# A two-helix minibinder against a MarR family regulator

The site on this bacterial DNA-binding MarR family transcriptional regulator posed a problem of mixed chemistry. Its helices and loops presented leucines, isoleucines, methionines and aromatic rings interspersed with charges and backbone polar groups. A 66-residue minibinder had to cover the former without stranding the latter. All structures and binding effects here are computational predictions, and none was measured.

Target sequence: MSKNACMQTIVQIRKLSRFLDKYSKHLDKQYHVTLPQMLCLYEITSRSSMNLTELTKSVNLNNSALTGIVDRLESKGFVKRVKKDADRRTIYLEATEEGISYTAQLMRQMEDDCFFDKDKLSPADLQNILNTLDIIINSLDPDIKKIELE

Starting binder, the first lead: NSNFPFRILKVLYRMDNYVRQYEDDIEDDDDDDDDDDKEKKFKKFLEVILREAKELAKILLEMLNS

Each mutant was made from the current lead and compared with it. Residues belong to the binder unless identified as the target's.

## p.Phe6Ile/p.Arg14Leu/p.Ala57Trp

When these edits were introduced, the predicted complex was weaker. In helix 1, Ile6 reached target Leu39 but lost target Leu106, and Leu14 gave up the arginine's hydrogen bonds to the backbone of target Lys57 and Ser58. In helix 2, Trp57 added target Leu126, apparently too little compensation.

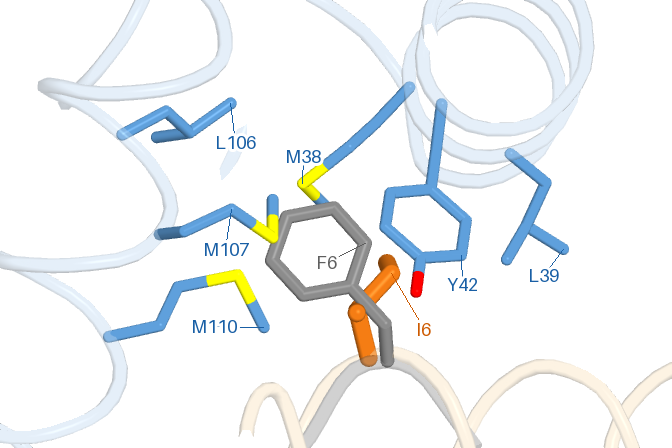
The p.Phe6Ile edit beside target Met38, Tyr42, Leu106 and Met110, with the old side chain gray, the new one orange and target residues blue. The close-ups each come from a single predicted structure, whose polar contacts are dashed; a bond that most other predictions lack is treated as absent in the text.

## p.Asn3His/p.Asp16Ser/p.Val19Leu/p.Glu47Ala

This mutant was likely a better binder and became the current lead. Val19 had touched only target Ile13, whereas the longer leucine also reached target Ile10 and Arg14. His3, in the N-terminal loop, kept the hydrogen bond to target Tyr42 and added target Met107. Ser16 still bonded to target Ser17 while withdrawing a carboxylate from target Leu20, and Ala47 removed a like charge near target Asp141. Any of the four could have contributed.

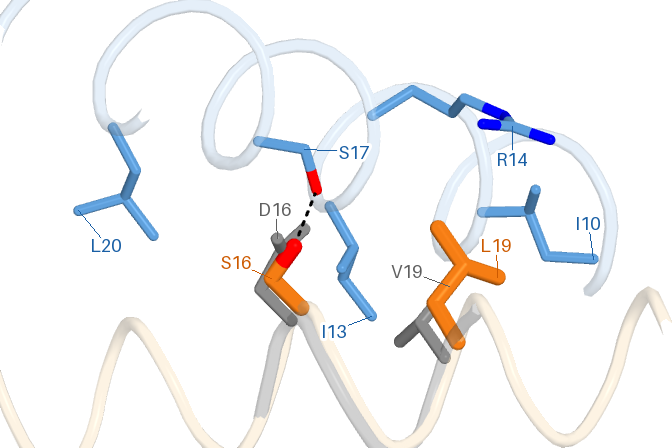
The p.Asp16Ser/p.Val19Leu edits with target Ile10, Ile13, Arg14, Ser17 and Leu20.

## p.Lys10Leu/p.Tyr18Glu/p.Leu46Phe

Against the target, these edits made for a better predicted binder, and all three were carried forward. Leu10 traded a salt bridge with target Glu43 for packing on target Leu39, Glu43 and Val59, suggesting that nonpolar cover was worth more here than the ion pair. Glu18 hydrogen-bonded to target Asn60, on which the tyrosine had only rested. Phe46 reached target Met1 and Thr9, where leucine had made no lasting contact.

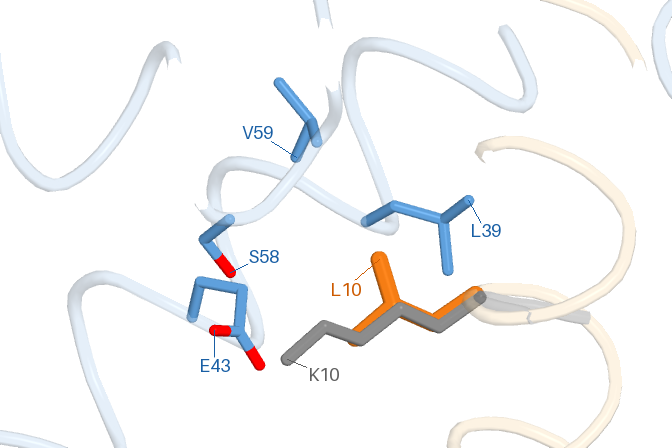
The p.Lys10Leu edit with target Leu39, Glu43, Ser58 and Val59.

## p.His3Asn/p.Leu12Met/p.Glu18Gln/p.Leu56Glu

With these edits, the modelled complex was far weaker. Met12 added target Phe19 to the leucine's partners, target Leu16 and Leu20. However, Asn3 lost the hydrogen bond to target Tyr42, and both Gln18 and Gln21 lost bonds to target Asn60. Glu56 put a charge where leucine had grazed target Phe116, which may have compounded those losses.

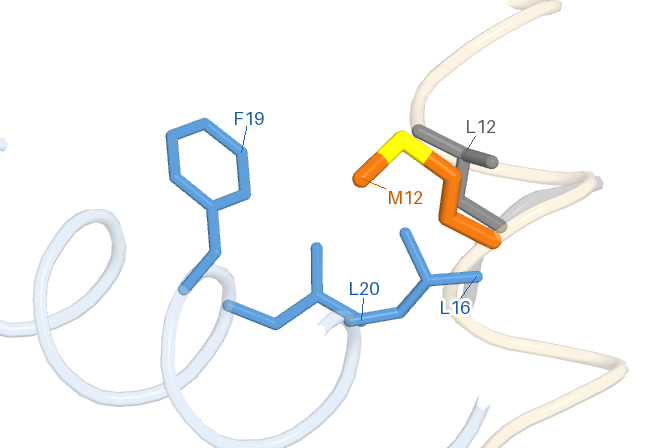
The p.Leu12Met edit with target Leu16, Phe19 and Leu20.

## p.Leu19Ala/p.Lys44Arg/p.Ala53Asp/p.Lys58Ser

This mutant was likely a far poorer binder than the current lead. It could not be placed reliably on the target, so only the old contacts offered clues. Alanine would hardly span Leu19's three partners, and Asp53 would bring a charge to where alanine had met target Leu133. Lys44 and Lys58 had rested on target Ile147 and Leu130, respectively.

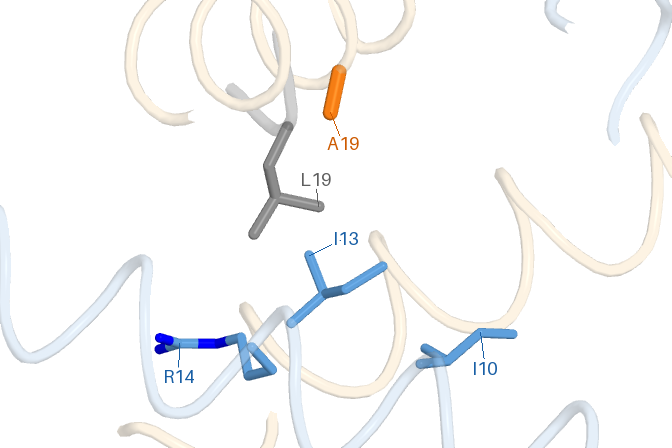
The p.Leu19Ala edit with target Ile10, Ile13 and Arg14.

## p.Pro5Val/p.Tyr13Phe/p.Glu18His/p.Glu23Gln

These edits made for a worse predicted binder. Phe13 kept the tyrosine's packing on target Pro36, Leu39, Val59 and Leu61, and His18 still bonded to target Asn60. The cost more plausibly lay elsewhere: Gln23 forfeited the salt bridge to target Arg14, Val5 lost target Asp113, and the binder's own Arg14 let go of target Asn60.

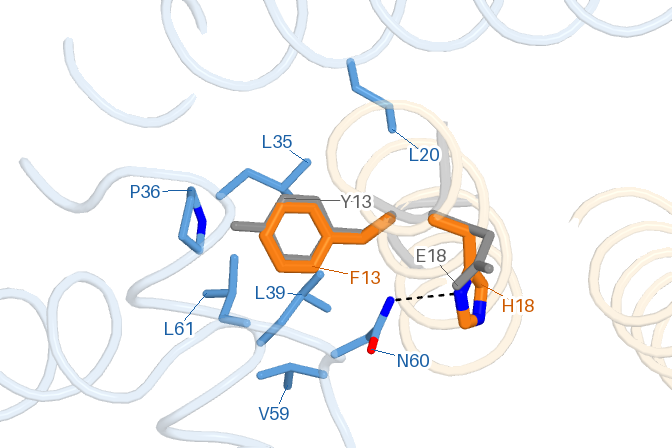
The p.Tyr13Phe/p.Glu18His edits with target Pro36, Leu39, Val59, Asn60 and Leu61.

## p.His3Asn/p.Tyr13His/p.Asn17Gln/p.Lys40Arg

When these edits were introduced, the computed complex was weaker. The smaller, more polar His13 bonded to the backbone of target Val59 but lost target Pro36 and Leu61. Gln17 dropped the asparagine's bonds to the backbone of target Val59 and Asn60, perhaps because it was a methylene too long. Asn3 kept the histidine's contacts this time, and position 40 stayed off the interface.

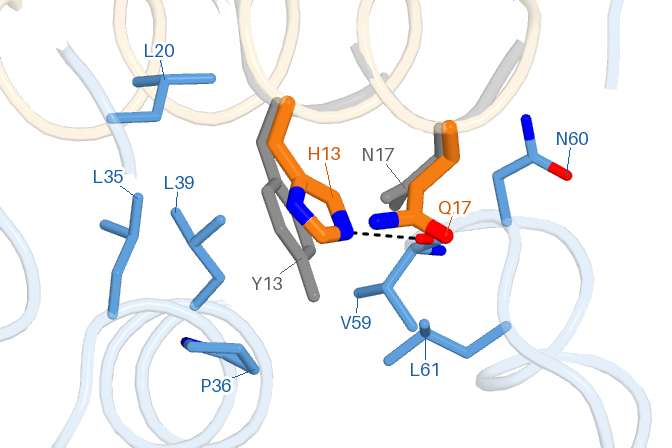
The p.Tyr13His/p.Asn17Gln edits with target Pro36, Leu39, Val59, Asn60 and Leu61.

## p.Leu9Val/p.Leu19Asp/p.Phe42Trp/p.Val48Arg

This mutant was likely a much poorer binder. Asp19 formed a salt bridge with target Arg14 but abandoned target Ile10 and Ile13, probably a poor exchange. The shorter Val9 touched target Leu39 instead of Tyr23. In helix 2, Trp42 swapped target Met1 for Ile10, and Arg48 newly reached target Ile147.

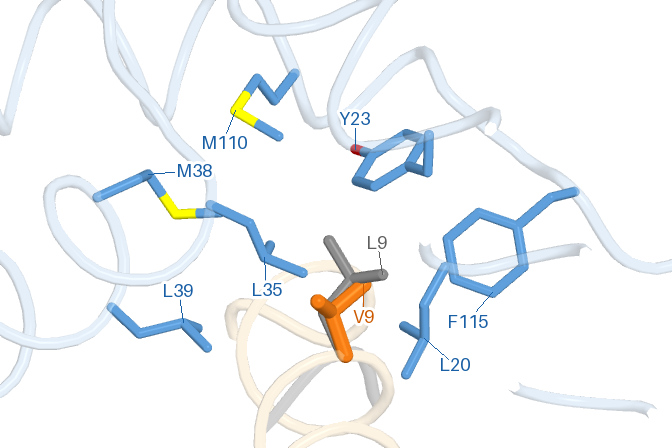
The p.Leu9Val edit with target Tyr23, Leu35, Leu39 and Phe115.

## p.Leu9Glu/p.Leu10Ile/p.Lys43Ala

Against the target, these edits made for a far worse predicted binder. Glu9 hydrogen-bonded to target Tyr23, but lost target Leu35 and set a carboxylate against target Phe115, where shedding its water would probably be expensive. Ile10 exchanged target Val59 for Tyr42, while Ala43 still touched target Ile144.

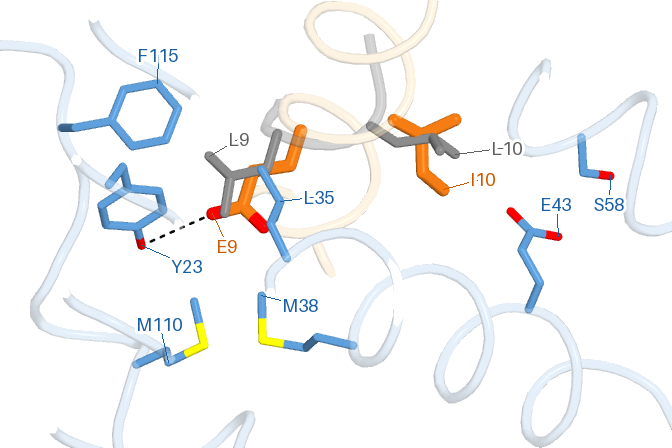
The p.Leu9Glu/p.Leu10Ile edits with target Tyr23, Leu35, Glu43 and Phe115.

## p.Arg14Ser/p.Asn17Trp/p.Ala57Ile

With these edits, the modelled complex was much weaker. Ser14 bonded to target Asn60 but no longer reached target Ser58 or Val59. Trp17 packed on target Asn60 and Leu61 without the asparagine's backbone bonds, and Gln21 lost its bonds there too. The unravelling of this network seemingly outweighed Ile57's new contacts with target Leu126 and Ile129.

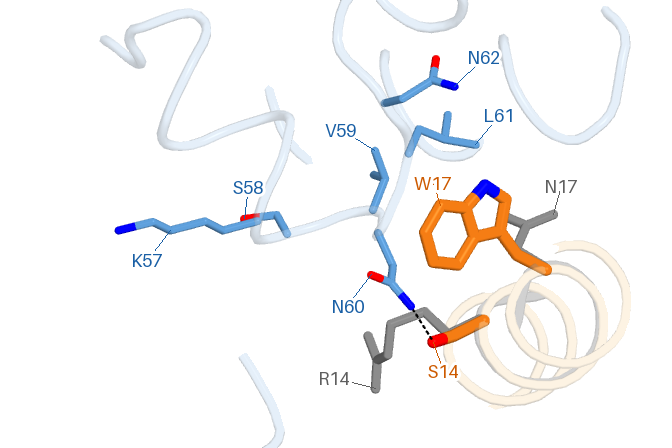
The p.Asn17Trp/p.Arg14Ser edits with target Ser58, Val59, Asn60 and Leu61.

## p.Leu50Phe/p.Arg51Met/p.Leu61Ile

This mutant was likely on par with the current lead, which was retained. Phe50 added target Met1 and Leu133 to the leucine's packing on target Ile136 and Ile137. Met51 touched only target Leu149, surrendering a salt bridge to target Glu148 and a backbone bond to target Lys145, while Ile61 lost target Pro123. Gains and losses on helix 2 may have cancelled.

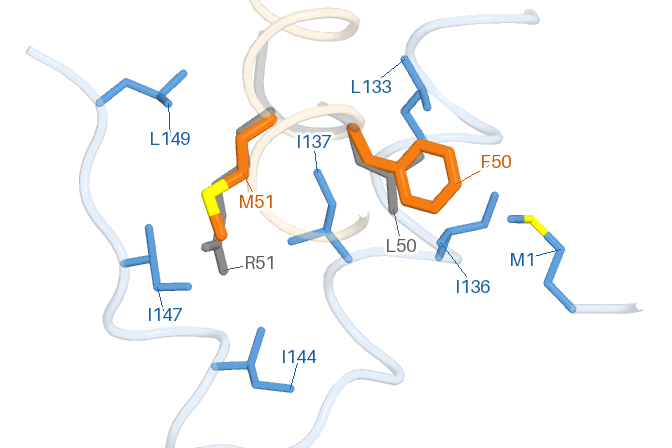
The p.Leu50Phe/p.Arg51Met edits with target Met1, Leu133, Ile136, Ile137 and Leu149.

## p.Leu9His/p.Lys58Val/p.Asn65Gln

These edits made for a far worse predicted binder. The contacts hardly explained it: His9 kept target Tyr23, Leu35 and Phe115, Val58 kept target Leu130, and Gln65 lost only a glancing touch on target Pro123. Burying a polar imidazole in the leucine's nonpolar niche was one possible cause.

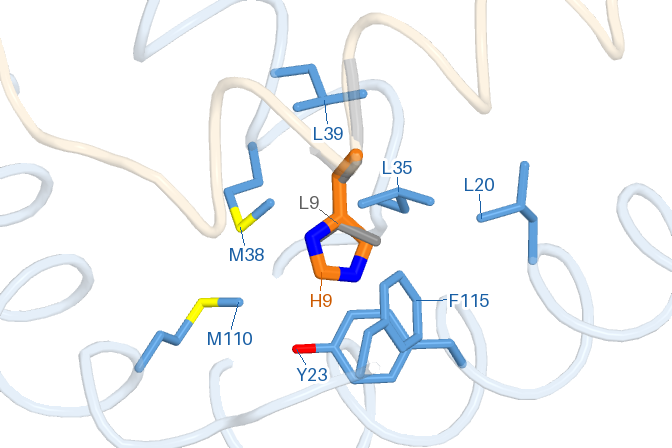
The p.Leu9His edit with target Tyr23, Leu35 and Phe115.

## p.Pro5Trp/p.Leu19His/p.Phe45Gln/p.Leu50Tyr

When these edits were introduced, the predicted complex was far weaker. His19 retained only target Ile13, and Gln45 lost the phenylalanine's light contact with the same target helix. Trp5 traded target Met110 and Asp113 for Glu111, Cys114 and Phe116, and Tyr50 added target Thr9. The added bulk apparently did not make up for thinner nonpolar cover around target Ile10.

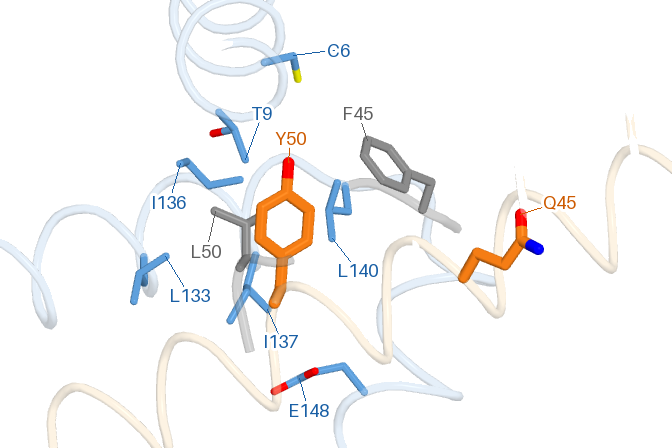
The p.Leu50Tyr/p.Phe45Gln edits with target Cys6, Thr9, Ile136 and Ile137.

## p.Leu10Asp/p.Phe46Tyr/p.Ala47Ser/p.Met63Gln

This mutant was likely a far poorer binder than the current lead. Asp10 lost the leucine's packing and placed a negative charge beside target Glu43, the most obvious liability. Gln63 also let go of target Cys114, whereas Tyr46 and Ser47 kept their predecessors' contacts.

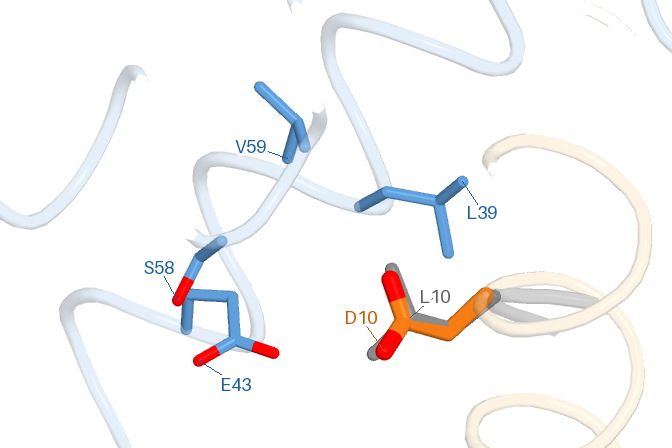
The p.Leu10Asp edit with target Leu39, Glu43, Ser58 and Val59.

## p.Phe6Trp/p.Leu9Val/p.Arg51Trp

Against the target, these edits made for a worse predicted binder. Trp6 found no partners beyond the phenylalanine's. Val9 again lost target Tyr23, despite gaining target Leu39 and Met110, and Ile8 shifted from target Phe115 to Phe116. Trp51 bonded to the backbone of target Ile147 but gave up the salt bridge to target Glu148. No single culprit could be isolated.

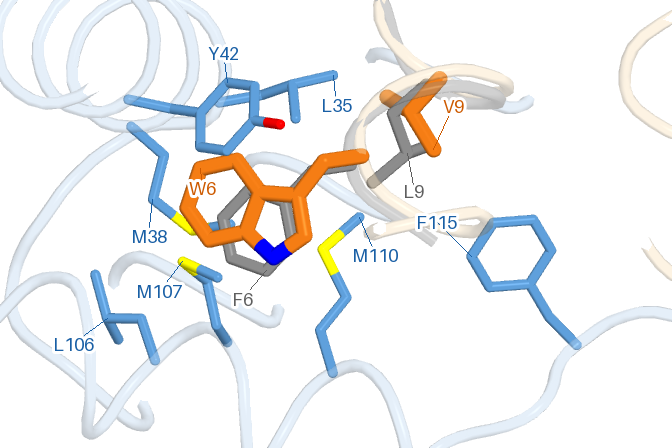
The p.Phe6Trp/p.Leu9Val edits with target Leu35, Met38, Tyr42, Met110 and Phe115.

## p.Arg14Leu/p.Glu18Gln/p.Lys44Phe/p.Ile49Tyr

With these edits, the computed complex was far weaker. Leu14 could not supply the arginine's bond to the backbone of target Ser58, and both Leu10 and Tyr13 lost target Val59, suggesting a loosened grip on this region. Gln18 kept its bond to target Asn60, Phe44 stayed on target Ile147, and Tyr49 added target Thr9.

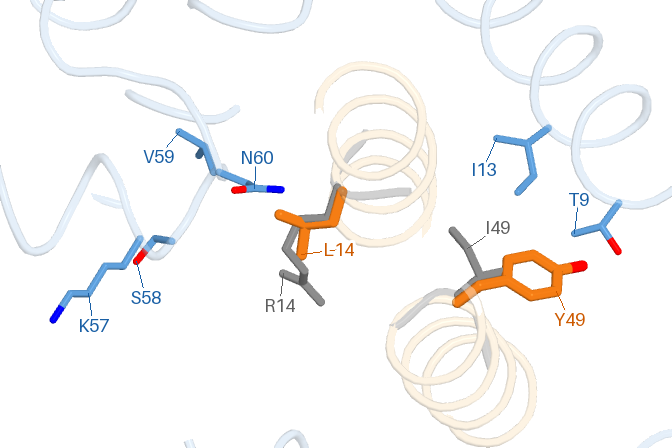
The p.Arg14Leu/p.Ile49Tyr edits with target Thr9, Ile13, Ser58, Val59 and Asn60.

## What this target wants from a binder

The best design combined p.Asn3His/p.Asp16Ser/p.Val19Leu/p.Glu47Ala with p.Lys10Leu/p.Tyr18Glu/p.Leu46Phe. It was predicted to bind far better than the start, with a confidently modelled interface.

Its sequence: NSHFPFRILLVLYRMSNELRQYEDDIEDDDDDDDDDDKEKKFKKFFAVILREAKELAKILLEMLNS

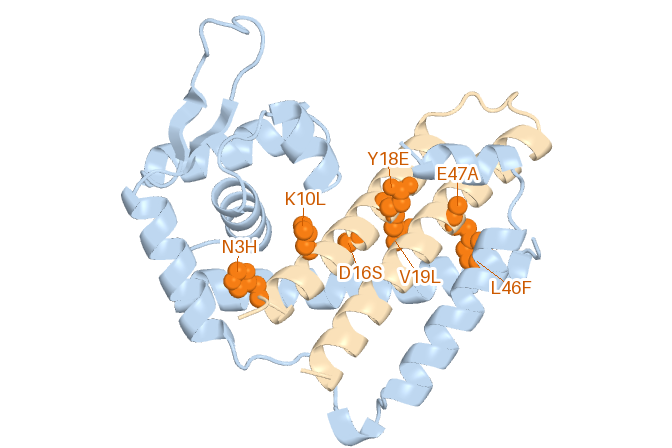
The whole final complex, with the target pale blue, the binder pale orange and side chains that differ from the start as orange spheres.

Because edits always came in groups, the preferences at single positions remain inferences. On helix 1, the predictions favored a nonpolar core: Phe6 against target Met38, Tyr42 and Met110, Leu9 against target Tyr23, Leu35 and Phe115, Leu10 over target Leu39 and Val59, a large aromatic at 13, and Leu19 across target Ile10 and Ile13. Beside it they favored hydrogen bonding to the target's Ser58 to Asn60 stretch through Arg14, Asn17, Glu18 and Gln21, with Glu23 paired to target Arg14.

On helix 2, they favored nonpolar cover from Phe46 on the target's N-terminal end and from positions 50, 53, 60, 61 and 64 along its Leu121 to Ile137 stretch, with some latitude at 50, 51 and 61.

The predictions disfavored smaller or polar replacements for Leu9 and Leu19, the loss of Arg14 or Asn17, and acids facing the target's acids or nonpolar patches. A new hydrogen bond or salt bridge generally did not rescue a mutant that had given up hydrophobic packing.